# Designing a helical binder for a surface-adhesin protein E-like domain

How can a small helical protein grip a surface that mixes greasy side chains with charges and exposed loop backbone? That is the problem posed by this surface-adhesin protein E-like domain-containing protein from the Chryseobacterium group. All structures and binding effects here are computed, not measured.

Target: MNKLLLASGLFIFSFSCAQDWKYIFENNTDTFYYKPNTENTAWIKVISSKTEYYPKTSTGLKIIDGYTLTLWKFDCENKKAGLLQRNVYSKEDNFLASLQQNKHVVEMAYAIPDTLGEGFFNVFCNNDYQ

Starting binder: SDKEEVRELLEEVREKLEEIQERLEEIQEELEESGESFEEADTEEARRLREEFAFLQQIRQKLAIMLVTLRLNSTPRLSKLMKEIREEMESIRQ

A model of the two together, with the target as the first chain:
Amino acid sequence: MNKLLLASGLFIFSFSCAQDWKYIFENNTDTFYYKPNTENTAWIKVISSKTEYYPKTSTGLKIIDGYTLTLWKFDCENKKAGLLQRNVYSKEDNFLASLQQNKHVVEMAYAIPDTLGEGFFNVFCNNDYQ
Amino acid sequence: SDKEEVRELLEEVREKLEEIQERLEEIQEELEESGESFEEADTEEARRLREEFAFLQQIRQKLAIMLVTLRLNSTPRLSKLMKEIREEMESIRQ
């Protein structure tokens, strides 16, 4: 029936409702954006004038004006989150560094009240974009 | 309190990262003083230094991941946002 094909077209729009980065909050130095990924993971983008990373070709910490993309795993039942990946970019979008953690051994930490971690947890687990 | 425990652990992680950074610098300087690239493994001592360097880079990666997590749990969000909300609402009132 042709009506089932039209309904599948609407479903395709629903599946592609993944949005561009959504602003969630900011402080004096950092601006935070959010994008869902999988059922229990999401990306956080942090734009910061004090973006930190450890370059592979250097022994020292570097601080730049740039941004990071971090992939977080969430456990909504136990109020925990853990970092799976951190990518660092310059303002010019040059890839500078990546840190990855084995998803099977990721250390999960409690989202402590009144912190940024609670903010990310509420956005992901409760759709609370405050 | 939980926030104090996070701050103490964050300071411990930062201290360990500094120690690792200093040791990595020592190893790199020592290998460069031999006048050879990192690829030339002529001696047992140079091999041991390269192995230590690689190991410390792995530990540094794990600590850097932990530091990101700890910073999120030590950065006040609600008090700053509440101040900003209060200022916005006051600017709207007559």

Target residues carry a letter and number (Y54), while binder residues go by position. Each step edits the current lead, which changes only when a variant does better.

## The second helix and the target's strands

Step 1 makes I to E at position 65, which rests against L99 and Q101, and T to S at 75, which has no steady partner. What would you expect for binding?

Result: Probably weaker, with no reliable pose predicted. A charge beside L99 may be costly.

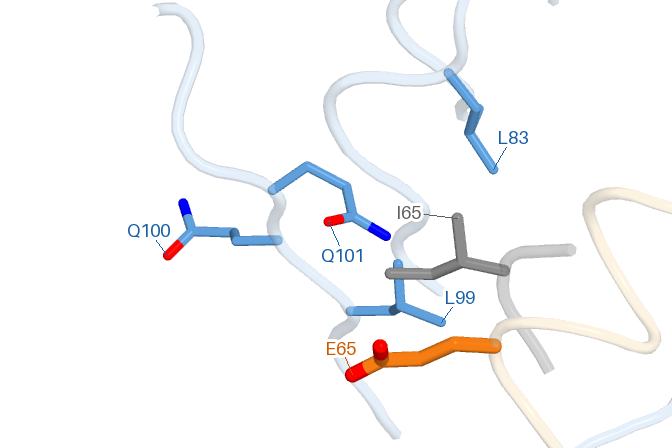
I to E at 65 near L99 and Q101, with the old side chain gray, the new orange and target residues blue. Here and below, any dashes link polar atoms that lie close in one sampled model; the text counts only contacts that most of the models share.

Step 2 makes Q to P at position 57, which grazes K56, and M to E at 66, which has no partner. Would the binder become poorer?

Result: Yes, by prediction, and its placement is uncertain. Proline may disrupt the helix.

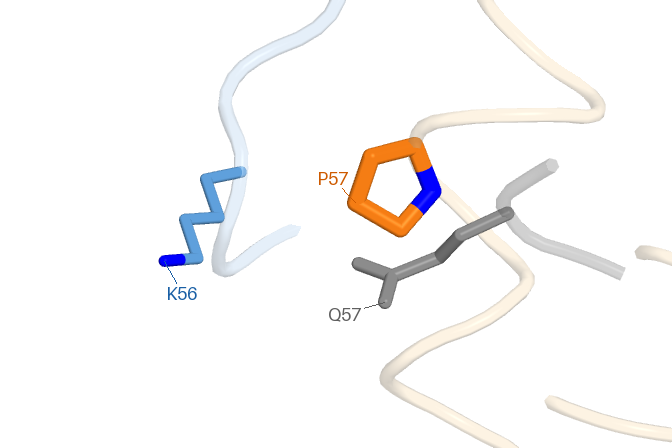
Q to P at 57, with K56.

Step 3 combines K to M at position 3 and V to L at 6, both brushing I112, with I to H at 65 and T to S at 75. Which binds more tightly, variant or lead?

Result: The lead, as modelled; the variant finds no dependable pose. Histidine may be too polar for L99, though other edits accompany it.

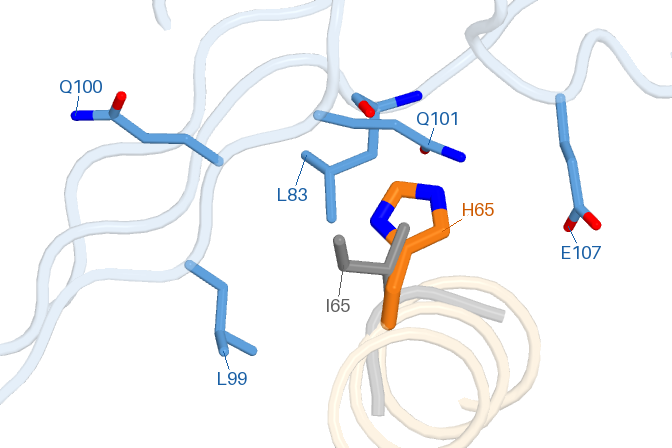
I to H at 65, with L99 and Q101.

Step 4 makes only Q to F at position 61, which lies against L99. What should happen to binding?

Result: It is predicted to weaken, without a trustworthy pose. A rigid ring may fit poorly here.

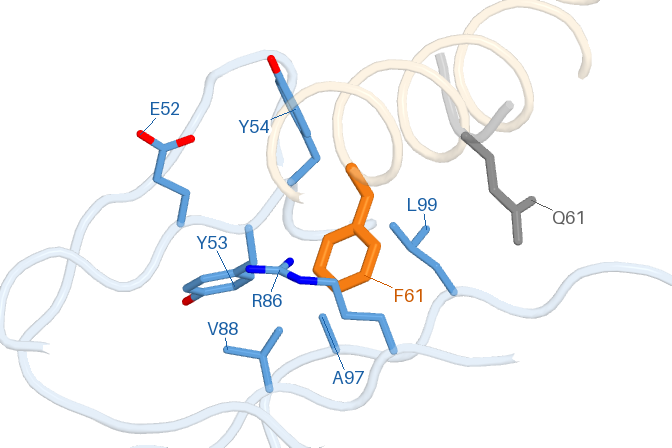
Q to F at 61, overlaid on the earlier pose, with Y54, R86 and L99.

Step 5 makes T to V at position 69, which lightly touches L83 and A109. Would binding suffer?

Result: No, it is predicted to improve, and this becomes the lead. Valine meets W72; replacing a hydroxyl with a methyl probably suits this greasy patch.

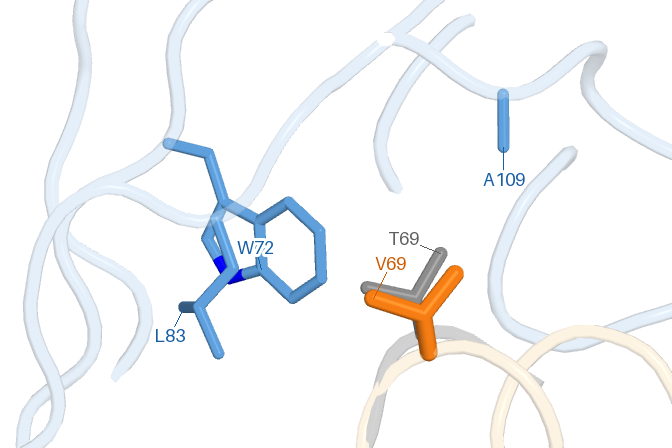
T to V at 69, with W72, L83 and A109.

Step 6 makes L to T at position 72, nestled against W72, L116 and F120, and N to L at 73, against I112. Which binds more tightly?

Result: The variant is predicted to, and both edits carry forward. Threonine keeps those packing partners, leucine skims the loop around A111, and position 69 gains L83. These contacts do not clearly explain the gain.

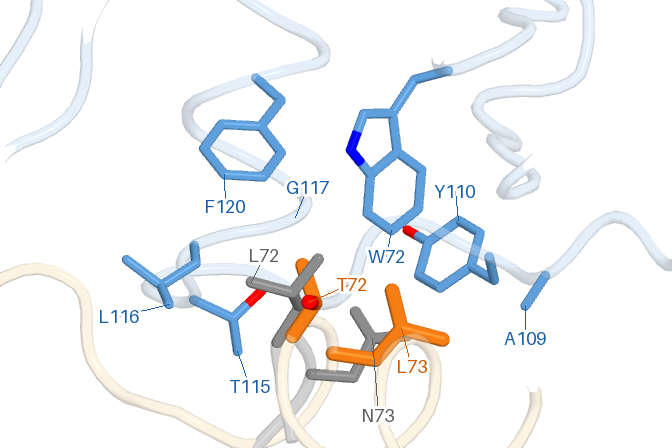
L to T at 72 and N to L at 73, with W72, A109, L116 and F120.

## The flanking target loops

Step 7 makes Q to N at position 28, hydrogen-bonded to S58; R to K at 60, touching Y54 and bonded to the P55, T57 and T59 backbone; P to D at 76, grazing T115; and K to P at 83, without a partner. What do you expect?

Result: Much weaker predicted binding, with no reliable pose. Lysine may not reproduce arginine's hydrogen bonds, and proline may break the third helix.

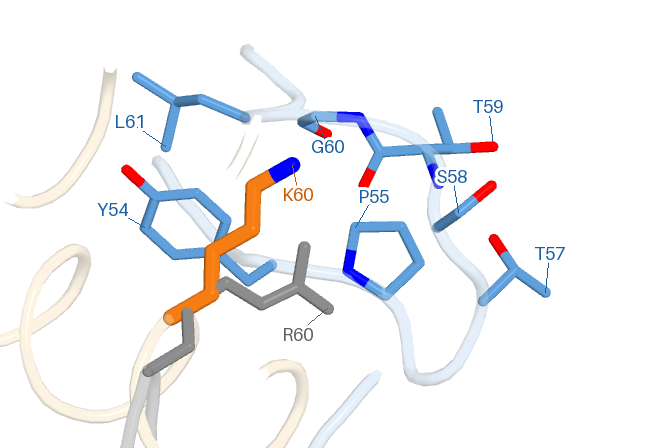
R to K at 60, overlaid on the earlier pose, with Y54, P55, T57 and T59.

Step 8 makes S to G at position 74, which brushes T115, and K to D at 80, which has no partner. Is this a poorer binder?

Result: No, a better one by prediction, and the new lead. The pose shifts: position 73 reaches W72 and A81, and the backbone at 80 bonds to E107 despite the like charges. Glycine's flexibility may permit this rearrangement.

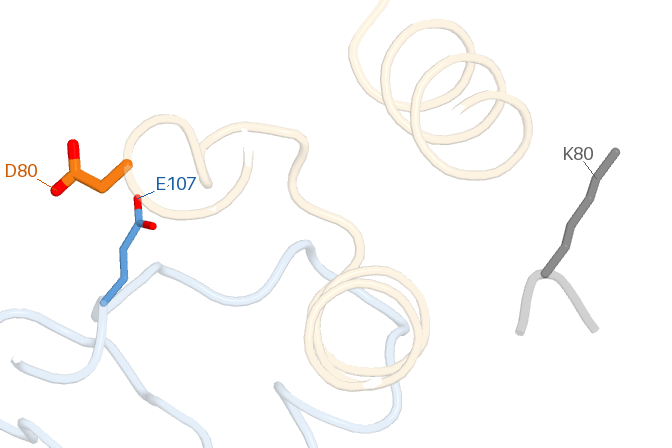
K to D at 80 near E107, with the old binder laid onto the new pose.

Step 9 makes I to L at position 65, against L99 and Q101, and L to M at 81, whose backbone bonds to E107. Which binds more tightly?

Result: Neither; the predictions look equivalent, so the lead stays. Leucine adds L83 and methionine keeps the backbone bond. Both edits preserve greasy character, which probably explains the tolerance.

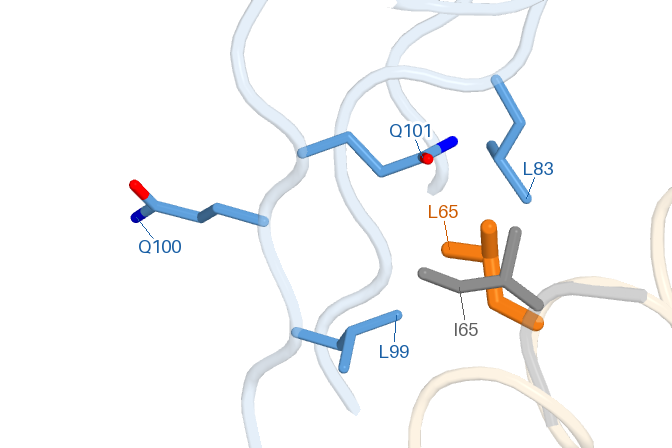
I to L at 65, with L83, L99 and Q101.

Step 10 makes L to F at position 24, against S58; I to D at 65, against L99 and Q101; and K to R at 62 and E to K at 84, both without partners. How should binding respond?

Result: It is predicted to weaken greatly. Aspartate sits against L83 and L99, and backbone bonds from 79 and 80 to E107 vanish. Burying a charge is a likely cost.

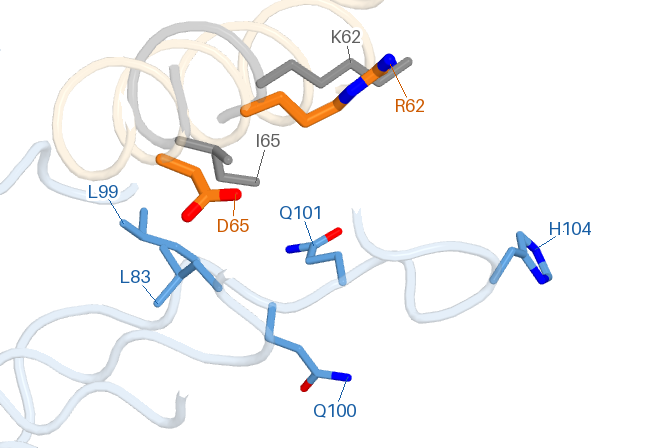
I to D at 65 and K to R at 62, with L83, L99 and Q101.

Step 11 makes L to Y at position 17, against Y54, and E to D at 84, away from the target. Would binding suffer?

Result: Yes, in the model. Tyrosine keeps Y54, but positions 24 and 53 lose S58, perhaps because the larger ring displaces that loop.

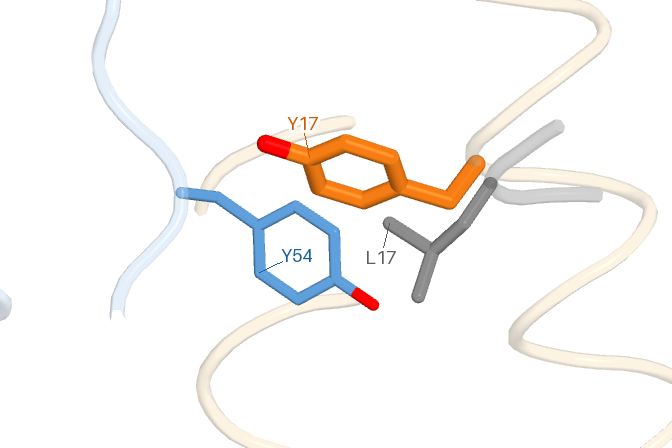
L to Y at 17, with Y54.

Step 12 makes Q to I at position 28, grazing S58, and V to A at 69, against L83. Is variant or lead tighter?

Result: They are predicted to be about equal, and the lead stays. Isoleucine finds no partner, while alanine still reaches L83. Being nonpolar may matter more than size at 69.

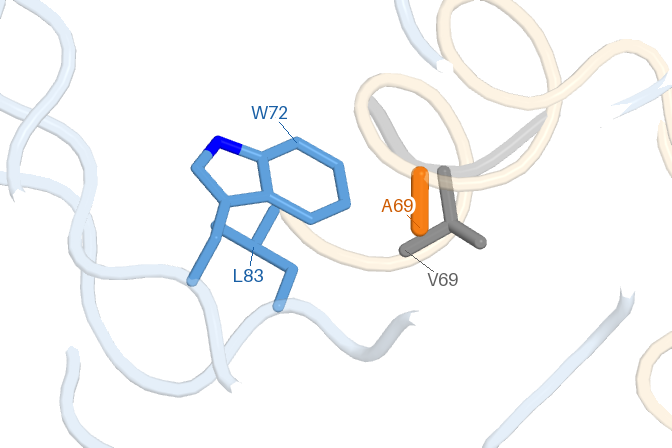
V to A at 69, with W72 and L83.

Step 13 makes R to K at position 77, which skims E107 and A109, and L to M at 81, backbone-bonded to E107. What might change?

Result: Probably nothing in predicted binding, so neither is kept. Those contacts persist, and methionine also leans on E107. A backbone bond presumably tolerates similar side chains.

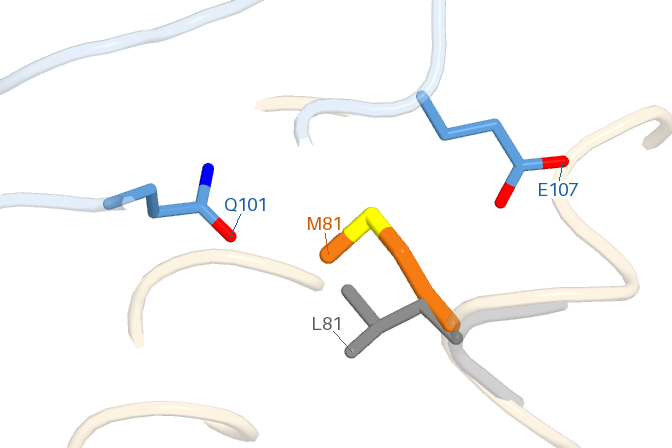
L to M at 81, with Q101 and E107.

## The central pocket and its rim

Step 14 makes Q to N at position 61, against L99, and L to I at 73, among W72, A81, A109 and A111. Does the binder get poorer?

Result: Yes, far poorer by prediction. Asparagine keeps L99, but isoleucine loses A81, and positions 79 and 80 lose backbone bonds to E107. Branching near the backbone may suit this pocket badly.

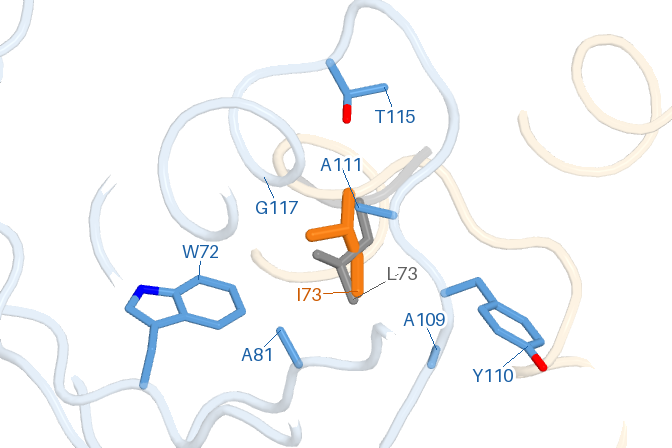
L to I at 73, with W72, A81, A109 and A111.

Step 15 makes F to H at position 53, against S58, and G to W at 74, grazing I112 and T115. Which binds more tightly?

Result: The lead, by a wide predicted margin. The pose shifts, histidine only brushes S58, and positions 78 and 79 lose contacts with E107. Tryptophan may obstruct the turn that glycine allows.

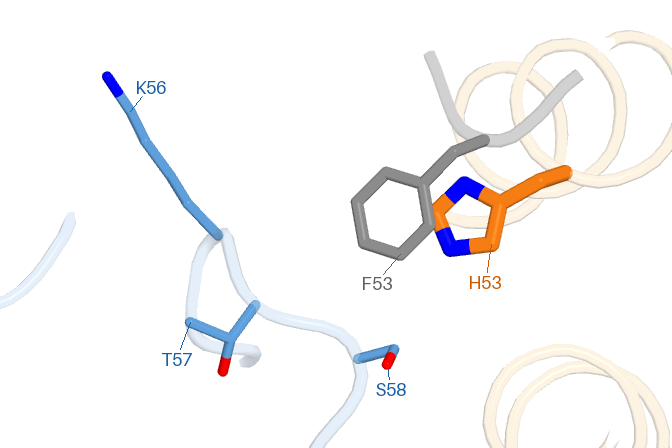
F to H at 53, with K56, T57 and S58.

Step 16 makes Q to E at position 21, touching G60 and bonded to the S58 backbone, and L to N at 78, against E107. What would you expect?

Result: Probably weaker binding, as computed. In a shifted pose, glutamate meets Y54 and asparagine bonds to the Y110 backbone. Losing the S58 bond may contribute.

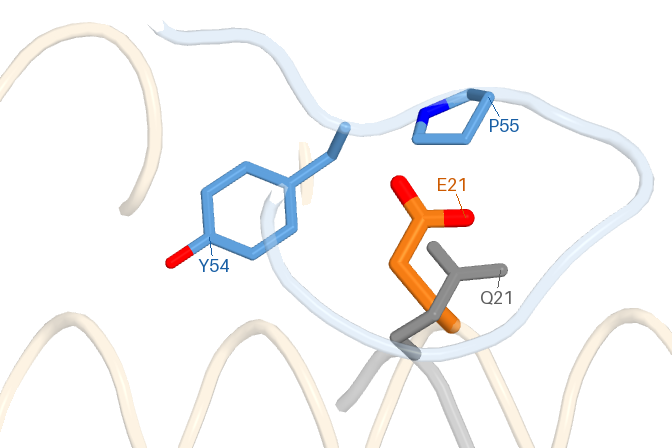
Q to E at 21 near Y54 and P55, with the old binder laid onto the new pose.

Step 17 makes D to A at position 2, grazing I112; R to Y at 14, without a partner; Q to R at 61, against L99; and L to D at 78, against E107. Would binding suffer?

Result: No, it is predicted to strengthen, and all four carry forward. Tyrosine lies along Y54, S58, T59 and G60 and bonds to the P55 backbone. Arginine keeps L99 and bonds to the Q100 backbone. These additions plausibly outweigh the contacts that fade at 2, 17, 21 and 78, though no edit is isolated.

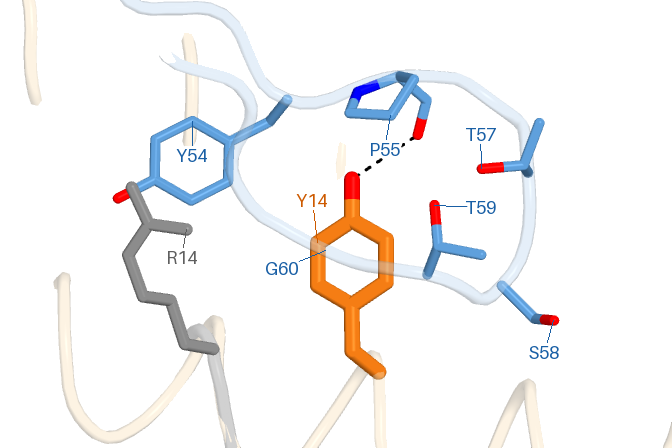
R to Y at 14 near Y54, P55 and S58, with the old binder laid onto the new pose.

Step 18 makes L to E at position 10, against Y54; R to E at 61, bonded to Q100; R to E at 71, salt-bridged to E52; and L to V at 73, in the W72 pocket. Which binds more tightly?

Result: The lead, by far, in the prediction. The pose shifts. Position 10 bonds to Y54, but the Q100 bond and salt bridge disappear, and valine loses W72 and A81. Charge reversal and a poorly filled pocket may both contribute.

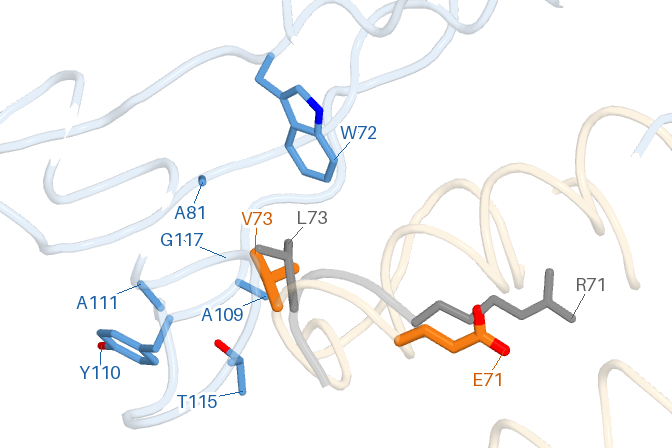
L to V at 73 and R to E at 71, with W72, A81 and A109.

Step 19 makes Q to S at position 21, brushing S58, and T to Y at 75, brushing I112. What should binding do?

Result: It is predicted to weaken. The new tyrosine meets E107 and A109, but position 14 trades Y54 and P55 for E52, apparently a poor exchange.

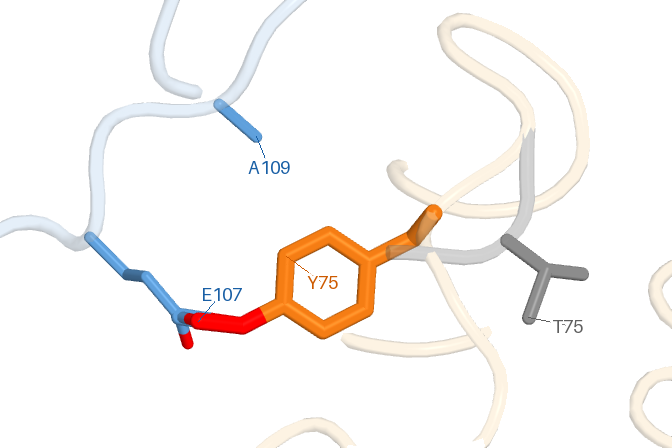
T to Y at 75, with E107 and A109.

## What this target wants

The best design carries the edits of steps 5, 6, 8 and 17. It is predicted to bind far better than the start, with a confidently modelled interface.

Final binder: SAKEEVRELLEEVYEKLEEIQERLEEIQEELEESGESFEEADTEEARRLREEFAFLQQIRRKLAIMLVVLRTLGTPRDSDLMKEIREEMESIRQ

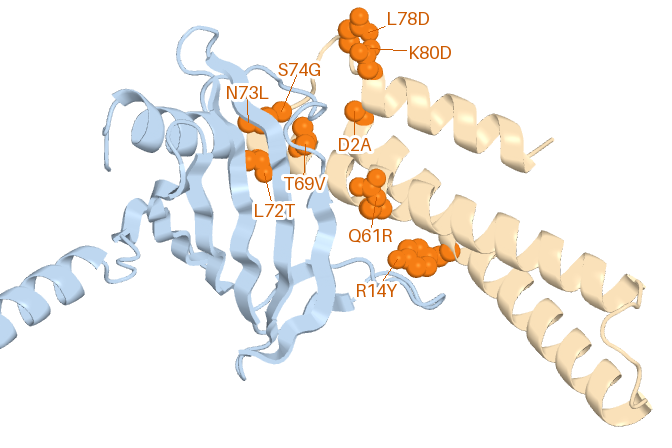
The final complex, with the target pale blue, the binder pale orange and changed side chains as orange spheres.

The predictions favor a largely nonpolar center: isoleucine or leucine at position 65 against L99, valine at 68 and valine or alanine at 69 near L83, threonine at 72 against F120, and leucine at 73 reaching W72 and A81.

Around it, they favor side chains that both pack and hydrogen-bond to target backbone: tyrosine at 14 and arginine at 60 along the Y54 loop, and arginine at 61 beside Q100. Arginine at 71 pairs with E52, and glycine at 74 may help positions 79 to 81 reach E107.

They disfavor charged or polar residues at 65, phenylalanine at 61, isoleucine or valine at 73, bulk at 74, charge reversal at 71 and prolines within helices. Most of these lessons come from combined edits, so they remain inferences.